The starting design is a minibinder of 79 residues, folded into three helices and set against competence protein ComEA from Gammaproteobacteria.

Starting design: SRAAETREAIAELRRHLDSGRYDEETRETIRQIIALLERLLALEEAADAGEEDDEARRLRVSLHRGFRINLPLIRAVLA

Target: MNPSIWLKRLFLSFILISSFAFADIPATVNINTADAATLAEVLSGIGEVRAQEIVKWRSTHGNFTSIEQLAEVKGVGARVIEKNRERIVLQ

Predicted complex (target, then binder):
């Protein structure tokens, strides 16, 4: 088998998916119910690590009752919260 | 973490480059895939640092989806 042909096809597929950005990202996310993957997709400046911290926080402290409570999550500050305010729902 | 997974995939592909198993055409394609993964890694690290705008977020999501679809197939081809 010649891996070069298949590898080039896969590389082109990878580029095509990435270049056209066909990601259908939800406009809002419920921070009390969404999984870490969805949080990381919808919230700008929140990678998987911080998204997992959000999920961990609510599992130990109960549901968020305000958007401002996100500041209690490790690595989540006011700047990131304000950037995402219109994307966050609680219910 | 996604960044750790991307970093490990890059290391794996570099081992393939160093293996001596492939012709130059295949090695060049591996290098191109590595360059794409290094772009993804930078975007993942920017997101983790809180330094991401909307364009970067959309690109990160798209590259990550491409990574999830293609990496197992790339591994299979190189096996």

Binder helices 2 and 3 lie along the target's largely hydrophobic N-terminal helix, covering its Leu7, Leu10, Phe11 and Phe14. The end of helix 2, the following loop and the start of helix 3 meet a more polar target surface around Glu41, Ser44 and Arg87.

All structures and outcomes here are computed estimates of the interface, untested by experiment. Each round makes replacements in the template, the best design so far, and these are carried forward only if the variant is superior.

## Round 1: Leu36Phe + Arg57Leu

Binder Leu36, in helix 2, rests on target Phe11 and Phe14. Binder Arg57, in helix 3, hydrogen-bonds to the target's Glu41 backbone and touches its Val42 and Ser44. The variant is inferior by the score. It cannot be placed reliably on the target, so no contacts explain the result.

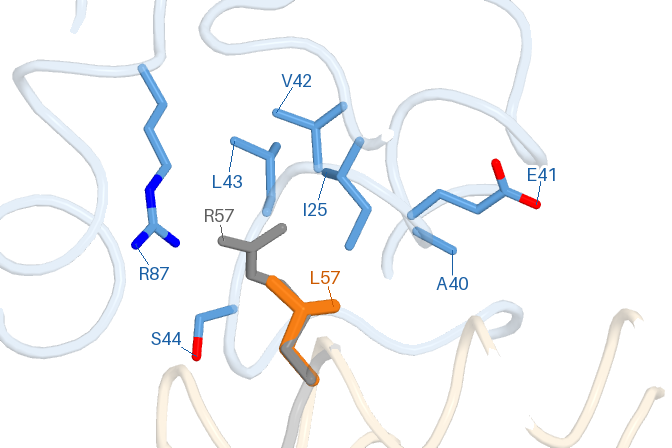
Arg57Leu, with the old side chain in gray, the new one in orange and target residues including Glu41, Ser44 and Arg87 in blue. Only one of the repeated predictions is pictured each time, with dashes for its possible hydrogen bonds; the text goes by what most predictions agree on, which may be fewer bonds.

## Round 2: Glu25Asp

In helix 2, binder Glu25 hydrogen-bonds to target Ser4 and forms a salt bridge with target Lys8. Shortening it leaves the score about level. Aspartate loses some packing but keeps both polar links, which are probably what matters here.

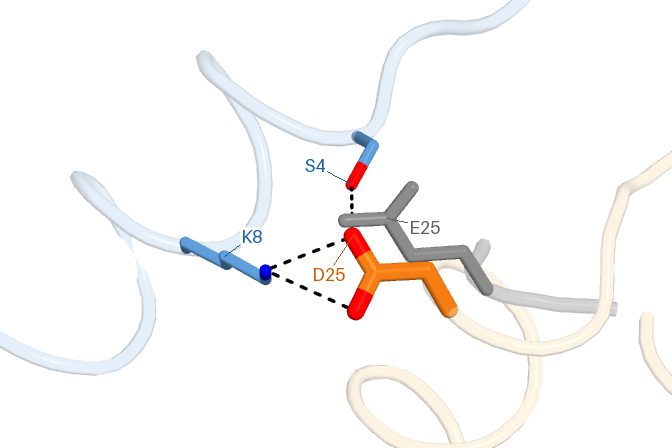
Glu25Asp beside target Ser4 and Lys8.

## Round 3: Leu36Phe + Arg57His

The binder again gives up the leucine on target Phe11 and Phe14 and the arginine bonded to target Glu41. By the score, the pair is inferior. Phe36 adds target Ile15, while His57 keeps the backbone bond but leaves target Val42. Binder Glu52 also loses its bond to target Ser44. Either crowding by the new phenyl ring or histidine's shorter reach could be responsible.

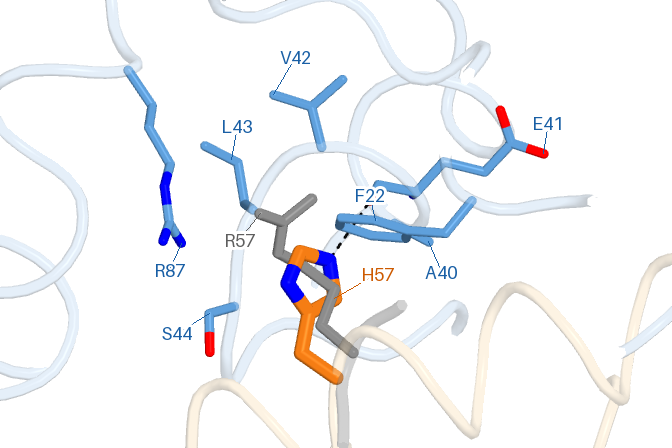
Arg57His with target Glu41, Val42, Ser44 and Arg87.

## Round 4: Asp54Ser + Val77Phe

At opposite ends of helix 3, binder Asp54 forms a salt bridge with target Arg87, and binder Val77 nestles among target Pro3, Trp6 and Leu7. The result is far inferior by the score, with no dependable bound arrangement. The missing charge and the bulky ring are both plausible causes.

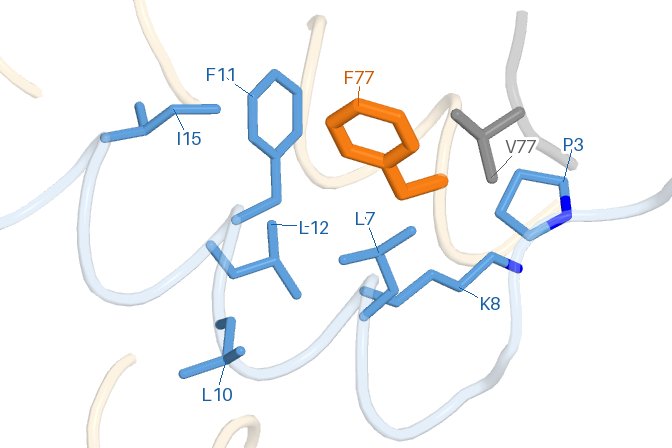
Val77Phe near target Pro3, Leu7, Leu10 and Phe11.

## Round 5: Asn70Phe

Binder Asn70, in helix 3, hydrogen-bonds to target Ser13 and leans on target Phe14. The replacement proves superior by the score and enters the template. Phe70 spans target Leu10, Ser13, Phe14 and Ile17. Covering this mostly nonpolar patch with a ring apparently outweighs losing the hydrogen bond and some packing by binder Leu37, Ser62 and Ile69.

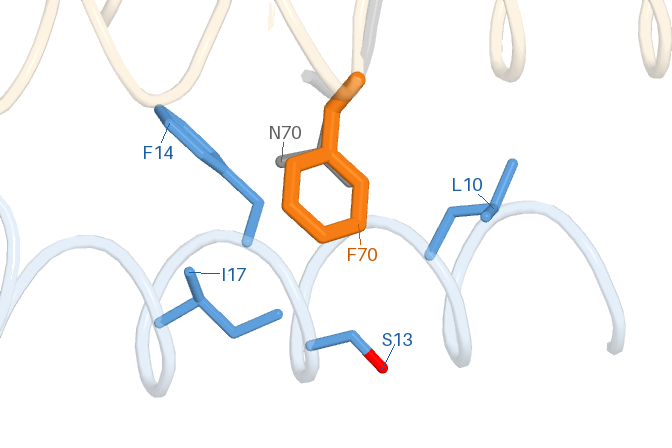
Asn70Phe with target Leu10, Ser13, Phe14 and Ile17.

## Round 6: Arg57His + Arg65Leu

Both helix 3 arginines engage target Glu41, Arg57 through its backbone and Arg65 through a salt bridge. Arg65 also bonds to the backbone of target Ala21. Replacing both gives a design far inferior by the score. His57 keeps its main contacts, but Leu65 only grazes Glu41, and binder Glu52 loses its bond to target Ser44. The lost Arg65 links are a likely cost, though histidine may contribute.

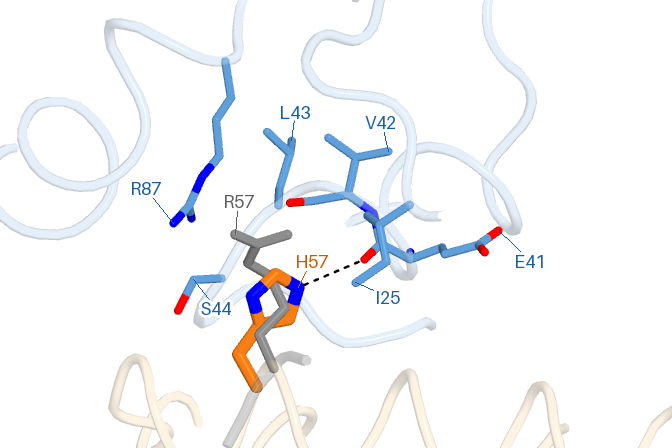
Arg57His beside target Glu41, Val42 and Ser44.

## Round 7: Arg60Ile + Val77Leu

In helix 3, binder Arg60 hydrogen-bonds to the backbone of target Ala40, while Val77 contacts target Pro3, Trp6, Leu7 and Leu10. The score rates this variant far inferior, and its placement is uncertain. Isoleucine's side chain cannot donate a hydrogen bond, and leucine may fit differently from valine, but the effects cannot be separated.

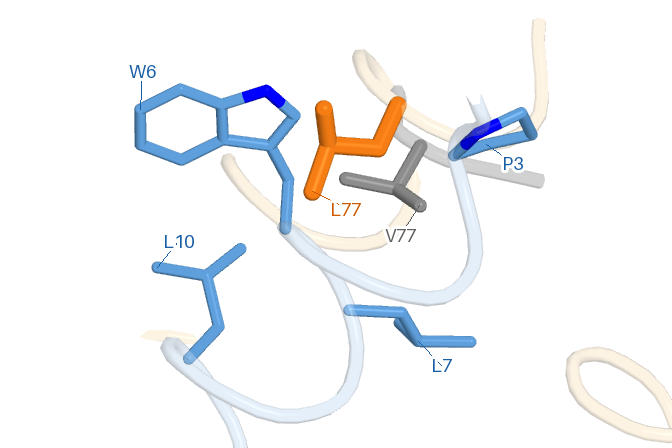
Val77Leu among target Pro3, Trp6, Leu7 and Leu10.

## Round 8: Arg60Glu

The binder arginine bonded to target Ala40 now changes alone, reversing its charge. This is far inferior by the score, and no trustworthy complex emerges. Glutamate cannot donate to a backbone carbonyl and may be repelled by target Glu41, suggesting that the site suits a positively charged donor.

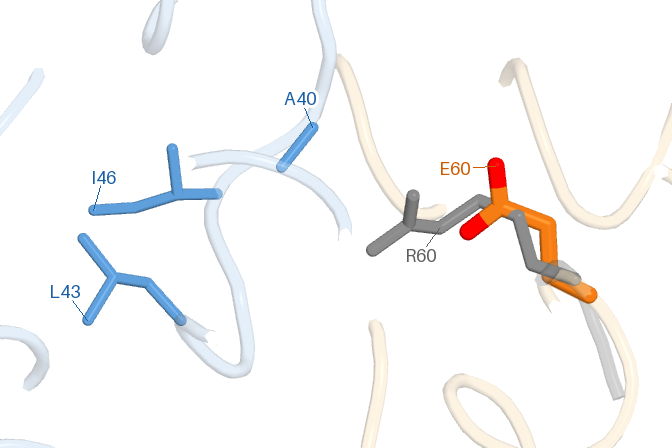
Arg60Glu with target Ala40, Leu43 and Ile46.

## Round 9: Leu59Phe

Binder Leu59, in helix 3, has no lasting contact with the target. With phenylalanine there, the score is essentially unchanged. The ring brushes target Phe22, which binder Ser62 now also packs against, but these additions seem too peripheral to matter.

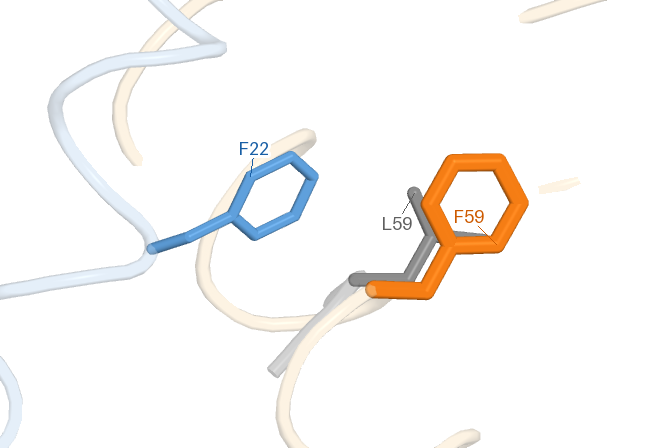
Leu59Phe near target Phe22.

## Round 10: Ser1Asn + Tyr22Glu

Both binder residues lie in loops, where Ser1 skims target Glu48 and Tyr22 rests on target Pro3. The variant scores on a par with the template. Asn1 makes glancing contact with target Val49, as Glu22 does with target Pro3, so neither position appears to bear much of the interface.

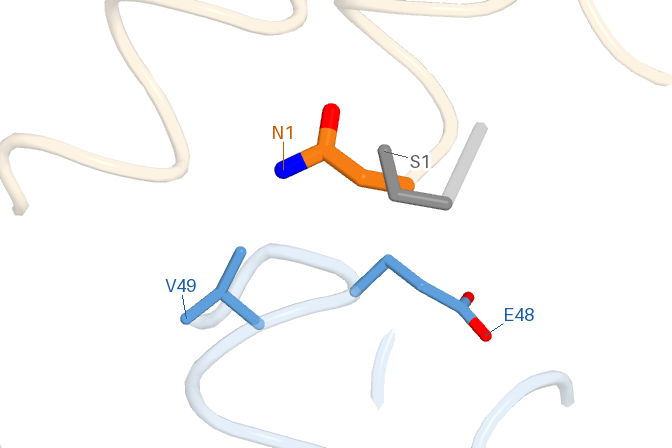
Ser1Asn beside target Glu48 and Val49.

## Round 11: Leu17Ala + Ser62Gly

Binder Leu17, in helix 1, makes no regular target contact, and Ser62, in helix 3, lightly meets target Ser18, Ala21 and Phe22. Superior by the score, this design becomes the template. Ala17 stays off the interface, while the Gly62 backbone hydrogen-bonds to target Ser18. Removing the side chain may let the helices approach more closely, although neither replacement is tested alone.

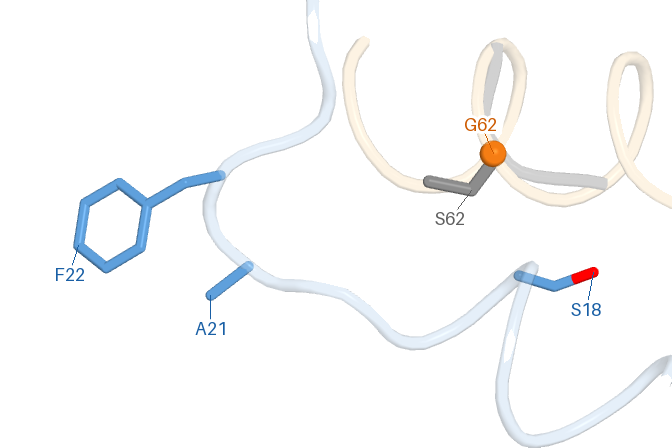
Ser62Gly with target Ser18, Ala21 and Phe22.

## Round 12: Thr29Gly + Gly66Ala

Binder Thr29, in helix 2, sits against target Leu7 and Lys8, and Gly66, in helix 3, just reaches target Phe14 and Ser18. The pair is far inferior by the score. Ala66 packs against Phe14, but Gly29 scarcely meets Leu7, and binder Gln32 and Ile33 lose their target packing. Glycine may loosen helix 2, or the added methyl group may wedge the partners apart.

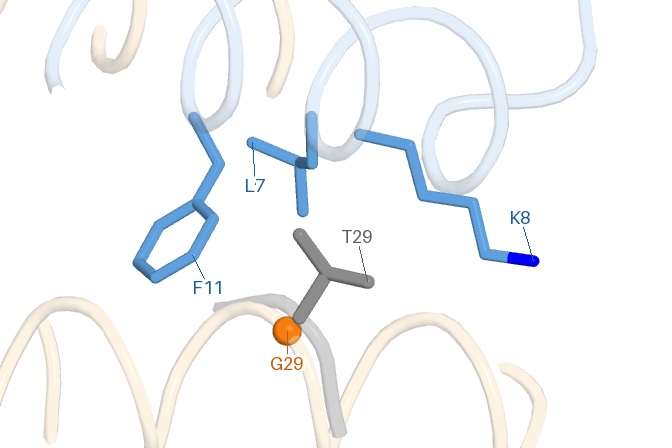
Thr29Gly near target Leu7, Lys8 and Phe11.

## Round 13: His64Arg

Binder His64 lies in helix 3 without a consistent target partner. Arginine here is inferior by the score. It finds no partner either, yet binder Asp48 loses its hold on target Glu48 and Val49. The effect seems indirect, and the contacts do not reveal how it arises.

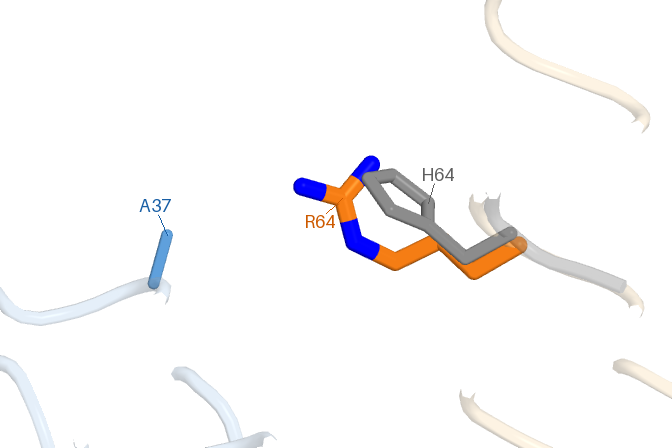
His64Arg with target Ala37.

## Round 14: Phe70His + Val77Ile

Binder Phe70 covers target Leu10, Ser13, Phe14 and Ile17, and Val77 fills the patch around target Trp6. The score hardly moves, so the template stands. Both new residues preserve those contacts, and His70 adds hydrogen bonds to target Ser13 and the Phe14 backbone. Retaining a flat ring and a beta-branched side chain probably preserves the fit.

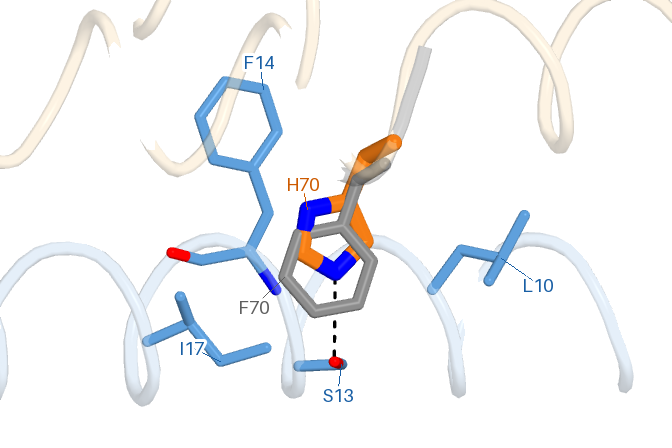
Phe70His among target Leu10, Ser13, Phe14 and Ile17.

## Round 15: Gly66Ala + Phe70Met

These binder positions lie a helical turn apart, with Gly66 grazing target Phe14 and Phe70 lying across it. By the score, the variant is far inferior. Met70 keeps target Leu10 and Phe14 but loses Ser13 and Ile17. As in round 12, Ala66 meets Phe14 while binder Ile33 leaves target Leu7 and Phe11. That recurrence suggests alanine acts as a wedge, though losing the ring may also hurt.

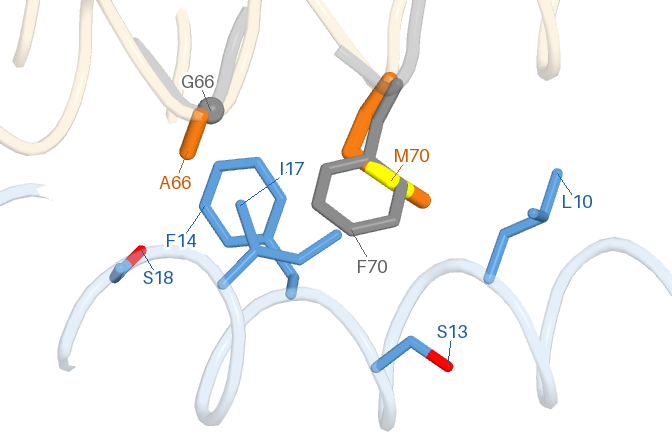
Gly66Ala + Phe70Met with target Leu10, Ser13, Phe14, Ile17 and Ser18.

## Round 16: Thr6Ile + Leu59Phe

Neither binder Thr6, in helix 1, nor Leu59, in helix 3, keeps contact with the target. Together the replacements are superior by the score, and both join the template. The new side chains also stay off the interface. Elsewhere, binder Asp48 gains target Gly47, and Arg57 bonds to target Ser44 as binder Glu52 and Asp53 release it.

Better packing within the binder is possible, but the contacts do not establish a cause. Leu59Phe alone is neutral on an earlier template, which hints at a role for Ile6 or the combination.

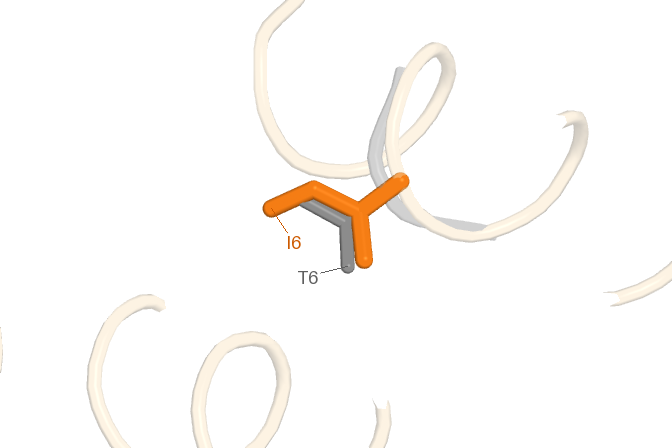
Thr6Ile, with no target residue close enough to draw.

## Round 17: Thr26His + Ile74Tyr

Binder Thr26, in helix 2, touches target Ser4, and Ile74, in helix 3, touches target Leu7 and Leu10. The larger residues are inferior by the score. His26 adds target Pro3 and Leu7, while Tyr74 reaches target Phe14 and bonds to the Phe11 backbone. However, binder Asp54 and Arg57 lose their bonds to target Ser44, so bulk at one end may disturb the other.

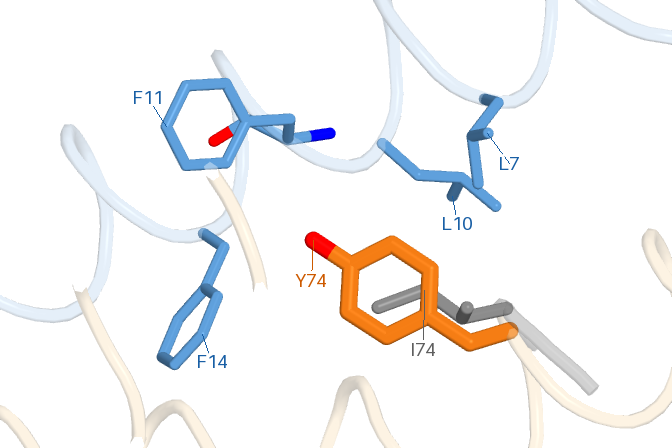
Ile74Tyr beside target Leu7, Leu10, Phe11 and Phe14.

## Round 18: Asp48Asn

At the end of helix 2, binder Asp48 lies against target Gly47 and Val49 and hydrogen-bonds to the target backbone at Glu48 and Val49. The amide version is comparable by the score. It retains these contacts, and binder Ala47 adds a backbone bond to target Gly47. Hydrogen bonding thus seems more important here than charge.

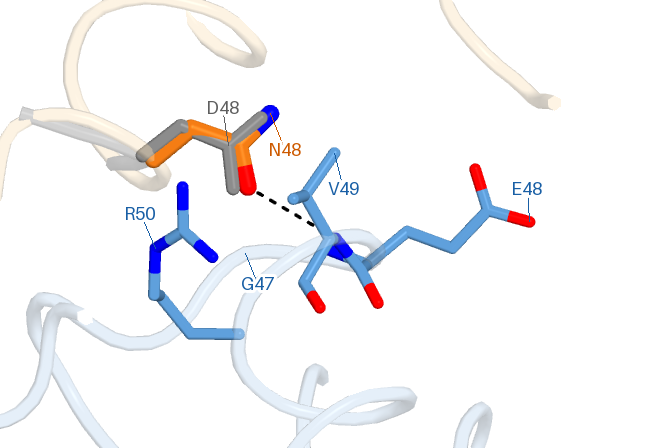
Asp48Asn with target Gly47, Glu48, Val49 and Arg50.

## Round 19: Asp48Pro + Val77Ala

Binder Asp48 holds the target backbone at Glu48 and Val49, while Val77 sits among target Pro3, Trp6, Leu7 and Leu10. This combination is far inferior by the score. Pro48 has no stable contact, Ala77 only skims its patch, and binder Asp54 and Arg57 lose their bonds to target Ser44. Both ends of the interface appear to loosen, and either replacement could dominate.

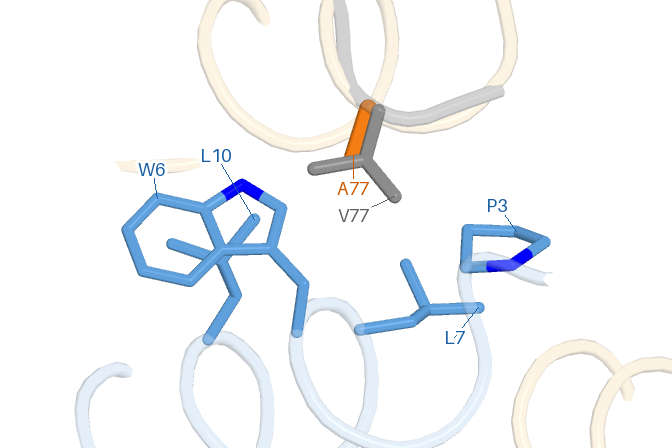
Val77Ala near target Pro3, Trp6, Leu7 and Leu10.

## The final design

The best design is the template from round 16, carrying Thr6Ile + Leu17Ala + Leu59Phe + Ser62Gly + Asn70Phe. It is far superior to the start by the score, and its interface is predicted with confidence.

Final design: SRAAEIREAIAELRRHADSGRYDEETRETIRQIIALLERLLALEEAADAGEEDDEARRFRVGLHRGFRIFLPLIRAVLA

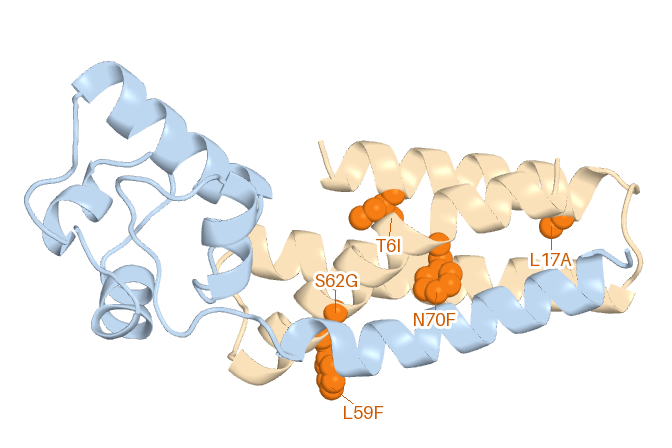
The final complex, with the target in pale blue, the binder in pale orange and side chains that differ from the start as orange spheres.

## What this target wants from a binder

Along the target's N-terminal helix, the predictions favor a close, largely nonpolar fit, supplied by binder Thr29, Ile33, Leu36, Leu73, Ile74 and Val77. The clearest gain is a ring at binder position 70, where phenylalanine spans target Leu10 to Ile17. Histidine there appears tolerated together with isoleucine at 77. The best designs have glycine at binder positions 62 and 66, where the helices seem to pass closely.

On the polar surface, the predictions favor keeping binder Arg57, Arg60 and Arg65 around target Ala40 and Glu41, and binder Asp54 opposite target Arg87, although only Arg60 is tested alone. Binder position 48 suits a short hydrogen-bonding residue, either aspartate or asparagine. At the other end, either acidic residue at position 25 pairs with target Lys8.

The predictions disfavor glutamate at binder position 60 and arginine at 64. Paired replacements also caution against glycine at 29, proline at 48, alanine at 66, extra bulk at 26, 36 or 74, and loss of beta-branching at 77. Above all, they favor a binder that seats on both surfaces at once, since extra contacts on one may cost hydrogen bonds on the other.